# Nanobody design against a PadR family transcriptional regulator

Target, a PadR family transcriptional regulator from Euryarchaeota: MTHSGGVINDNVHEQETKQGLYFEYYTERIIKTNLEIIILSMLRRNPMCGYDLIKIIFTKYNVFLSQGTVYPLLYSLKNEGILQAEFNPGNMRSKIYSITKEGETVVEDRLNEFIRAEEYILNSIILSNTQNEI

Starting nanobody (both chains are numbered sequentially): EVQLLESGGGLVQPGGSLRLSCAASGRISNILAMAWFRQAPGKERELVSEIDDDGDAEYADSVKGRFTISRDNSKNTLYLQMNSLKPEDTAVYYCNALQVRGDDLVDYWGQGTLVTVSS

Structure prediction before any mutation:
Amino acid sequence: MTHSGGVINDNVHEQETKQGLYFEYYTERIIKTNLEIIILSMLRRNPMCGYDLIKIIFTKYNVFLSQGTVYPLLYSLKNEGILQAEFNPGNMRSKIYSITKEGETVVEDRLNEFIRAEEYILNSIILSNTQNEI
Amino acid sequence: EVQLLESGGGLVQPGGSLRLSCAASGRISNILAMAWFRQAPGKERELVSEIDDDGDAEYADSVKGRFTISRDNSKNTLYLQMNSLKPEDTAVYYCNALQVRGDDLVDYWGQGTLVTVSS
């Protein structure tokens, strides 16, 4: 129905508003529900501090995360031996987090399995939705 | 609120040892980590060691193998055992607690205790 091109001015305006609203809603839920894997994917590319993670996620996804949400997760991942932290000179609490040597394979495996699971679920949803179109 | 009170500082010769204590009181739930910082004259405050709620400890490279952080939950007290002290360890040592309060991380600081390493 959205592909029919039978766009009325009020329908186009409402569709754009709903697409924007629901897109941000689902993006936020996906990020917050899967924050561990999002953070691991970012740290795999570049070591950084928790503040940088918060800023980048906000810039990239328009999702606001608090330090009280992010830092306990970083501490937990470090305690698992997946992350390591280096003291950042001149900044009292701003540690640079990176994947440990021991964590590299674990992180890669977790990312691949997460991607596979998400692709499976997404493809199933797409198939069901397209089967209802003529 | 969390209140922190340090003790155990003093004058010691190079190669000597000191044990710092930090008594914590007040609303001490949801403490993510406790730490020792130090500030030498004319320098910025630096993190020396941190211990989290699970007992996992981290150390600055300059103190690894010489300092040991520990925590006694029954007394709500943080310790720093400092061995093989060097003149460059001379500083005011501060106890710190990092508390999760809702969406915020809140730092609490003690008043500091002076450690002087001098022959």

All structures here are computed, and every binding effect is a prediction rather than a measurement.

## p.Leu105His and p.Asp107Gly

Together, p.Leu105His and p.Asp107Gly make predicted binding much weaker than in the starting design. In the starting CDR3, Leu105 rests against target Gln67, Gly68 and Tyr71, while Asp107 forms a salt bridge with target Arg93. The candidate has no reliable pose, but losing both an aliphatic contact and a charge pair is a plausible cause.

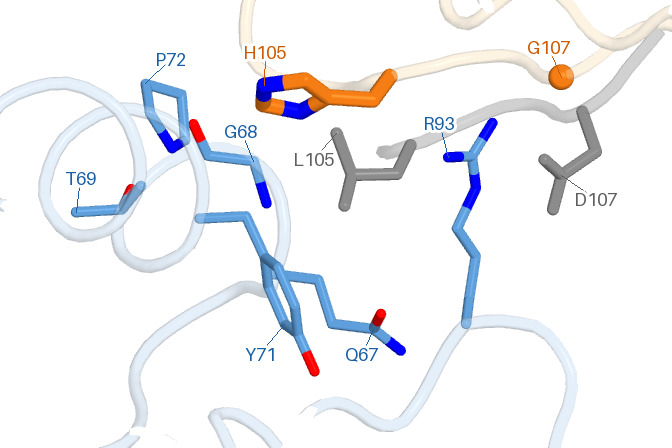
p.Leu105His and p.Asp107Gly are overlaid on the earlier pose near target Gln67, Tyr71 and Arg93, with old side chains gray, new ones orange and target residues blue. In every panel, a dashed line is a polar contact in that particular model; the description keeps to bonds found in a majority of the models.

## p.Tyr59Pro and p.Asp103Met

The computed verdict on p.Tyr59Pro with p.Asp103Met is sharply reduced binding. Before mutation, CDR2 Tyr59 only grazes target Phe87, while CDR3 Asp103 sits against target Ser66 and hydrogen-bonds through its backbone to Ser66 and Gly68. No convincing pose emerges. Proline may distort its strand, or methionine may unsettle CDR3.

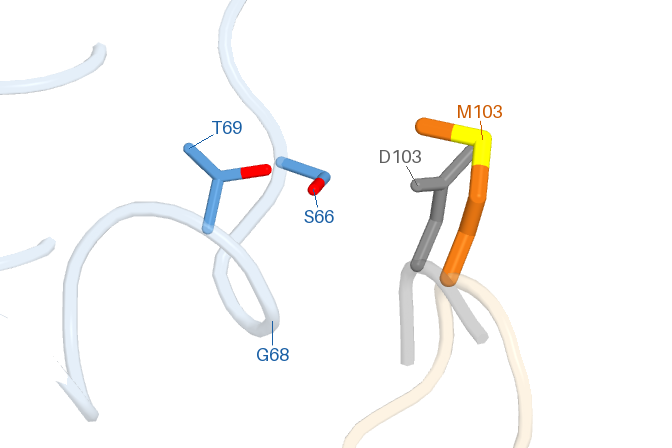
p.Asp103Met is overlaid on the earlier pose beside target Ser66, Gly68 and Thr69.

## p.Asp52His and p.Glu58Tyr

With p.Asp52His and p.Glu58Tyr applied, binding is presumably much reduced. In the original CDR2, Asp52 contacts target Tyr75 and hydrogen-bonds to target Asn79, and Glu58 pairs with target Lys78. Replacing both acids with rings removes that charge pairing and may crowd the helix, though the new pose is too uncertain to tell.

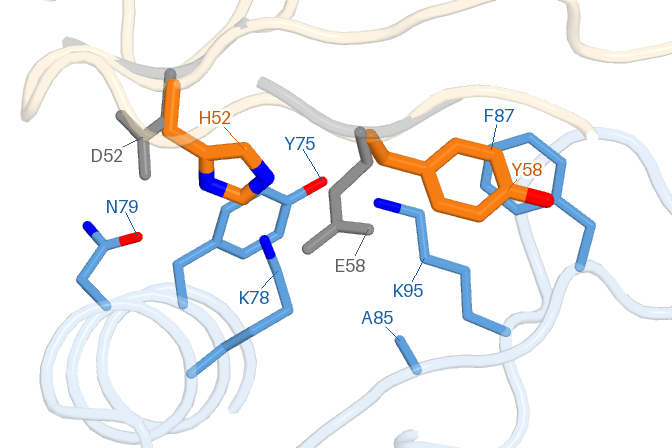
p.Asp52His and p.Glu58Tyr are overlaid on the earlier pose near target Tyr75, Lys78 and Asn79.

## p.Asp54Thr and p.Asn96Leu

One would expect the variant with p.Asp54Thr and p.Asn96Leu to bind much more tightly than the running best. In CDR2, Thr54 keeps the aspartate's hydrogen bond to target Asn79 and adds packing against it. At the base of CDR3, Asn96 has no stable contact, whereas Leu96 meets target Met92, a natural hydrophobic partner. Framework Leu47 also gains packing and a backbone hydrogen bond with target Pro89, suggesting a better-seated target loop. The credit cannot be divided, and both mutations enter the running best.

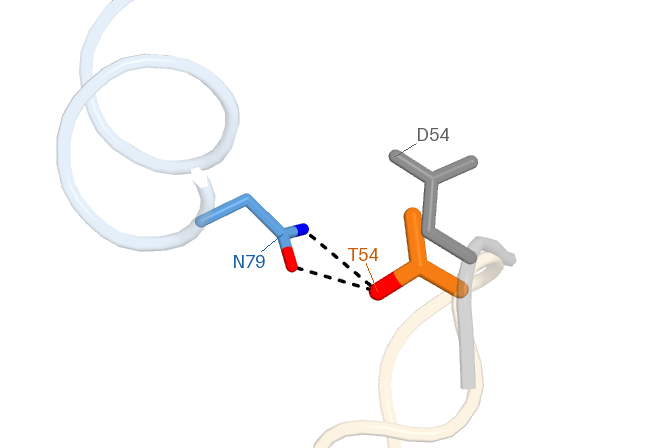
p.Asp54Thr is shown beside target Asn79.

## p.Val100Trp and p.Asp103His

The pair p.Val100Trp and p.Asp103His makes predicted binding far weaker. In the running best, CDR3 Val100 and Asp103 both meet target Gly68, where the lack of a side chain allows a close approach. Larger rings may prevent that approach, but no dependable pose is available to confirm it.

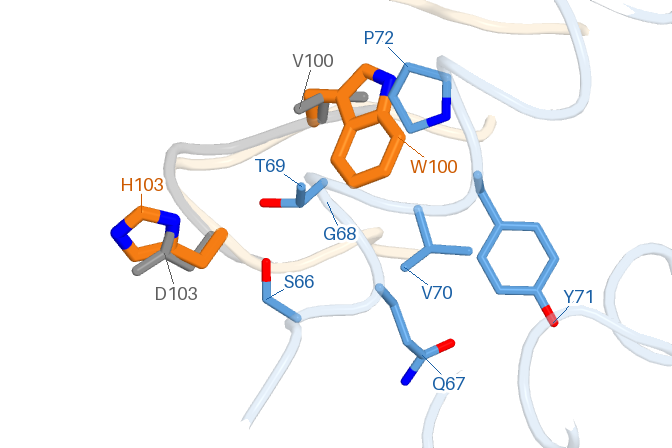
p.Asp103His and p.Val100Trp are overlaid on the earlier pose near target Ser66, Gly68 and Pro72.

## p.Ile28Thr and p.Glu58Asp

The predicted verdict on p.Ile28Thr with p.Glu58Asp is improved binding. CDR1 position 28 has no lasting target contact with either residue. In CDR2, the shorter Asp58 retains the salt bridge to target Lys78 and the contact with target Phe87, although it no longer packs against the lysine. The contacts do not explain the gain. Both mutations are carried forward in the new running best.

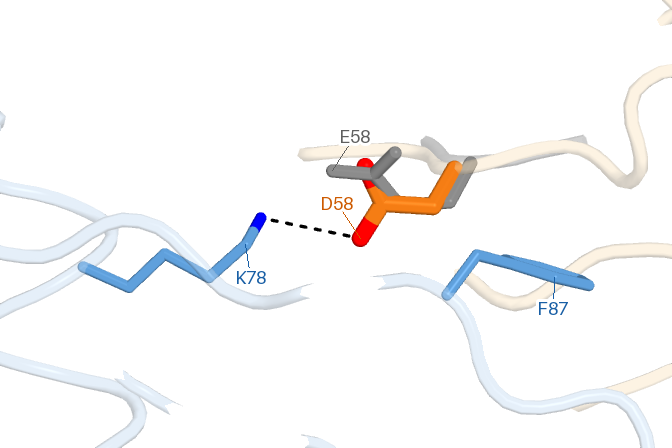
p.Glu58Asp is shown with target Lys78 and Phe87.

## p.Asp103Asn and p.Val106Gln

With p.Asp103Asn and p.Val106Gln in CDR3, binding is presumably greatly reduced. The pose shifts: Asn103 leaves target Ser66 and Gly68 and merely brushes target Phe58 and Thr59, while position 106 trades a faint contact with target Arg93 for one with target Lys55. Binder Phe37, Asp52 and Leu96 lose packing on target Asn91, Tyr75 and Met92, respectively. Asparagine nearly matches aspartate in shape, so charge may matter, though Gln106 could also be responsible.

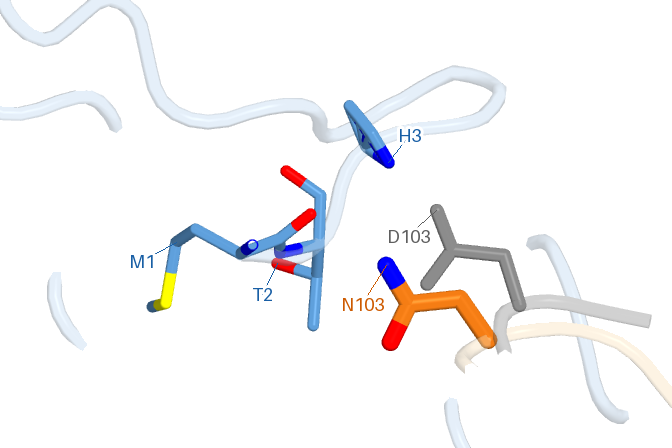
p.Asp103Asn is shown with the old binder overlaid on the new pose, near target Met1, Thr2 and His3.

## p.Leu32Val and p.Leu105Val

The variant with p.Leu32Val and p.Leu105Val is expected to bind far more weakly than the running best. There, CDR1 Leu32 covers target Tyr71, Pro72 and Tyr75, while CDR3 Leu105 contacts target Gln67, Tyr71 and Arg93 and makes a backbone hydrogen bond to that arginine. Valine may be too short for this shared surface, though the candidate yields no trustworthy pose.

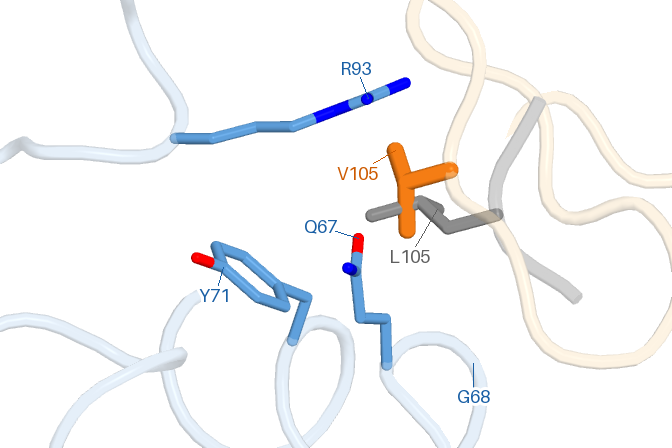
p.Leu105Val is shown with target Gln67, Gly68, Tyr71 and Arg93.

## p.Asp56Leu and p.Tyr59Arg

In CDR2, p.Asp56Leu and p.Tyr59Arg make predicted binding essentially no different. Leu56 replaces a salt bridge to target Lys78 with packing on Lys78 and Asn79, while Arg59, like tyrosine, only skims target Phe87. The new packing may offset the lost charge pair. Neither mutation is kept.

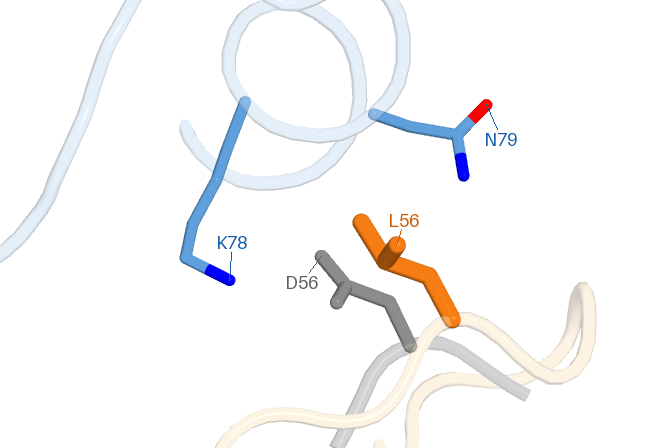
p.Asp56Leu is shown beside target Lys78 and Asn79.

## p.Leu96Ile and p.Asp104Val

The modelled verdict on p.Leu96Ile with p.Asp104Val, both in CDR3, is reduced binding. Ile96 still contacts target Met92, and position 104 remains marginally in touch with target Gly68. Framework Phe37 gains target Gly90, but Leu47 loses target Met92. Isoleucine's earlier branching may alter the fit around the methionine, although these small changes do not clearly explain the decline.

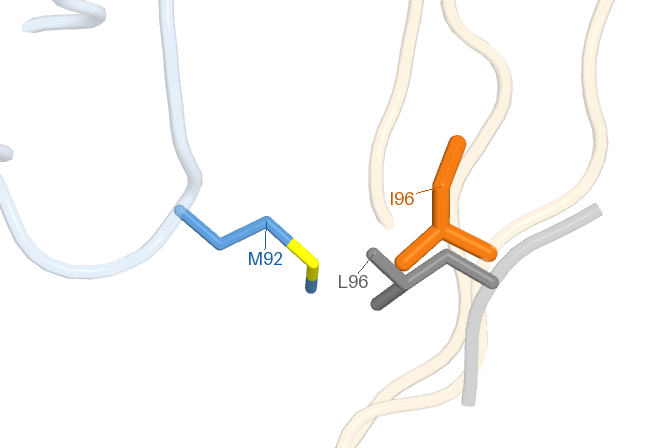
p.Leu96Ile is shown beside target Met92.

## p.Ala35Val and p.Glu50Ala

With p.Ala35Val and p.Glu50Ala applied, binding is presumably far weaker. In the running best, CDR1 Ala35 and CDR2 Glu50 both touch target Met92. Glu50 also packs against and hydrogen-bonds to target Tyr75 and forms a salt bridge with target Lys95. Alanine cannot supply those polar bonds, and valine may crowd the methionine, but the pose is unresolved.

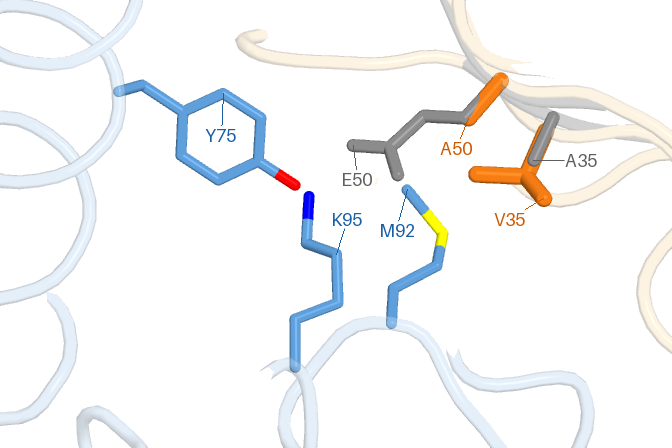
p.Glu50Ala and p.Ala35Val are overlaid on the earlier pose near target Tyr75, Met92 and Lys95.

## p.Leu96Asn and p.Asp103Gly

One would expect the p.Leu96Asn and p.Asp103Gly variant to bind much more weakly than the running best. Restoring Asn96 removes its contact with target Met92. Binder Ala35 also loses Met92, Phe37 loses target Asn91, and Leu47 loses its backbone bond to target Pro89. Gly103 keeps both backbone hydrogen bonds but no longer packs on target Ser66, while Leu105 gains target Gly68. This suggests that leucine at 96 helps seat the target loop, though glycine's flexibility may contribute to the loss.

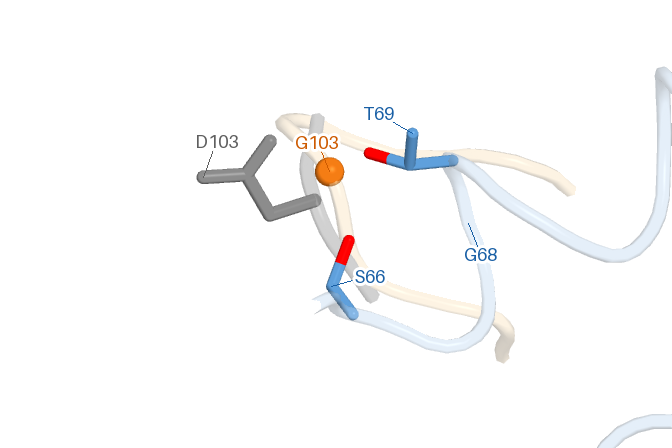
p.Asp103Gly is shown with target Ser66, Gly68 and Thr69.

## p.Asp56Glu and p.Leu105Phe

Combining p.Asp56Glu with p.Leu105Phe makes predicted binding much weaker. Glutamate retains the charge that Asp56 offers target Lys78, but with longer reach. Phenylalanine puts a rigid ring where Leu105 fits among target Gln67, Tyr71 and Arg93. Either could disturb the fit, and no credible pose distinguishes them.

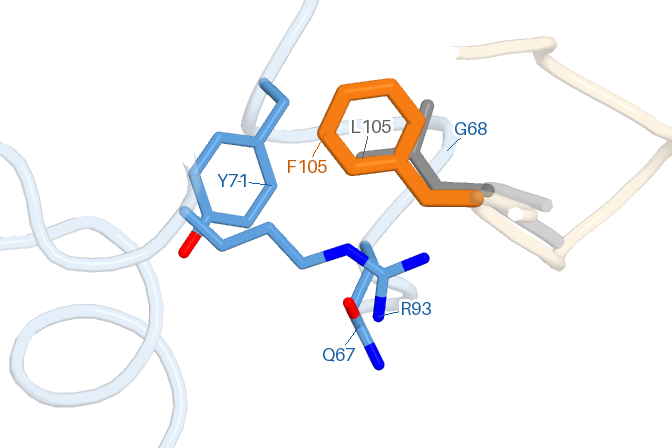
p.Leu105Phe is shown with target Gln67, Gly68, Tyr71 and Arg93.

## p.Asp56Tyr and p.Asp103Thr

The computed verdict on p.Asp56Tyr with p.Asp103Thr is reduced binding. Tyr56 gives up the salt bridge to target Lys78 and, unlike the earlier leucine, packs only on target Asn79. Thr103 preserves the aspartate's contacts with target Ser66 and Gly68. An uncompensated loss at Lys78 could explain the result, as could removing the charge at 103.

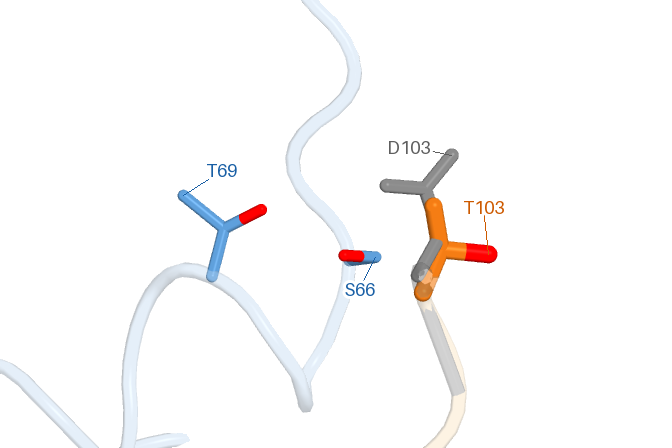
p.Asp103Thr is shown beside target Ser66 and Thr69.

## p.Leu96Val and p.Leu105Phe

With p.Leu96Val and p.Leu105Phe applied, binding is presumably sharply reduced. The shorter Val96 scarcely reaches target Met92. Phe105 retains target Gln67, Tyr71 and the backbone bond to Arg93, but exchanges packing on Arg93 for target Tyr75, while binder Leu32 loses target Tyr71. The ring may be displacing its neighbor while valine leaves a gap.

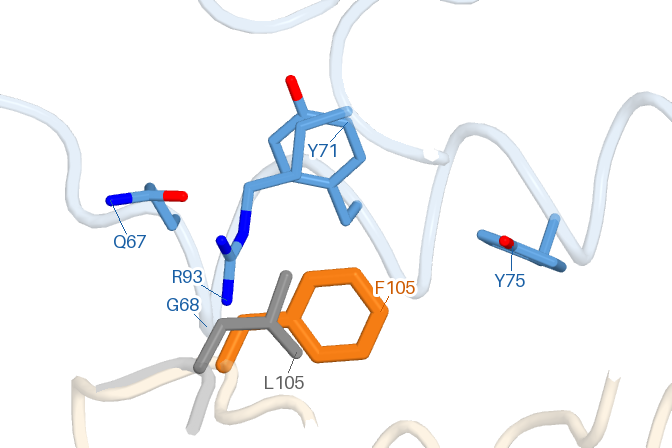
p.Leu105Phe is shown with target Gln67, Tyr71, Tyr75 and Arg93.

## The design with p.Ile28Thr, p.Asp54Thr, p.Glu58Asp and p.Asn96Leu

The best design overall carries these four mutations. It is predicted to bind much better than the starting nanobody, with moderate confidence in its interface.

Final sequence: EVQLLESGGGLVQPGGSLRLSCAASGRTSNILAMAWFRQAPGKERELVSEIDDTGDADYADSVKGRFTISRDNSKNTLYLQMNSLKPEDTAVYYCLALQVRGDDLVDYWGQGTLVTVSS

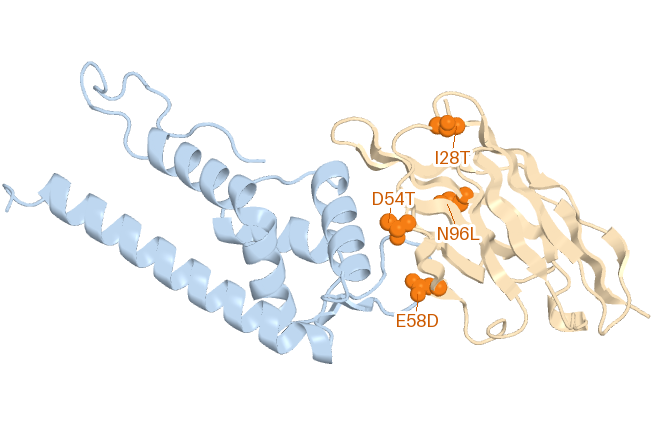
The final complex is shown with the target pale blue, the binder pale orange and side chains that differ from the start as orange spheres.

## What this target wants from a binder

Every candidate changes two residues, so preferences at single positions remain inferences.

The predictions favor a largely hydrophobic cradle for target Met92, formed by binder Ala35, Phe37, Leu47, Leu96 and Leu98, with Leu47 also bonding to the backbone of target Pro89. At 96, leucine appears to offer the best reach and shape: candidates with asparagine, valine or isoleucine fare worse. Binder Leu32 and Leu105 suit the surface around target Tyr71, and Ala33 and Asp52 help cover target Tyr75.

The models also favor acids facing the target's basic residues: Glu50 for Lys95, Asp58 for Lys78 and Asp107 for Arg93. Small, polar Thr54 suits target Asn79. Position 56 seems more permissive, since the candidate with leucine there holds level.

Near target Ser66 and Gly68, the predictions favor keeping Val100 and Asp103. Every candidate that replaces Asp103 loses ground, even when its backbone bonds survive. They likewise argue against shortening the interface leucines, stripping the acid from position 50, or placing bulky rings at 52, 58, 100 or 105.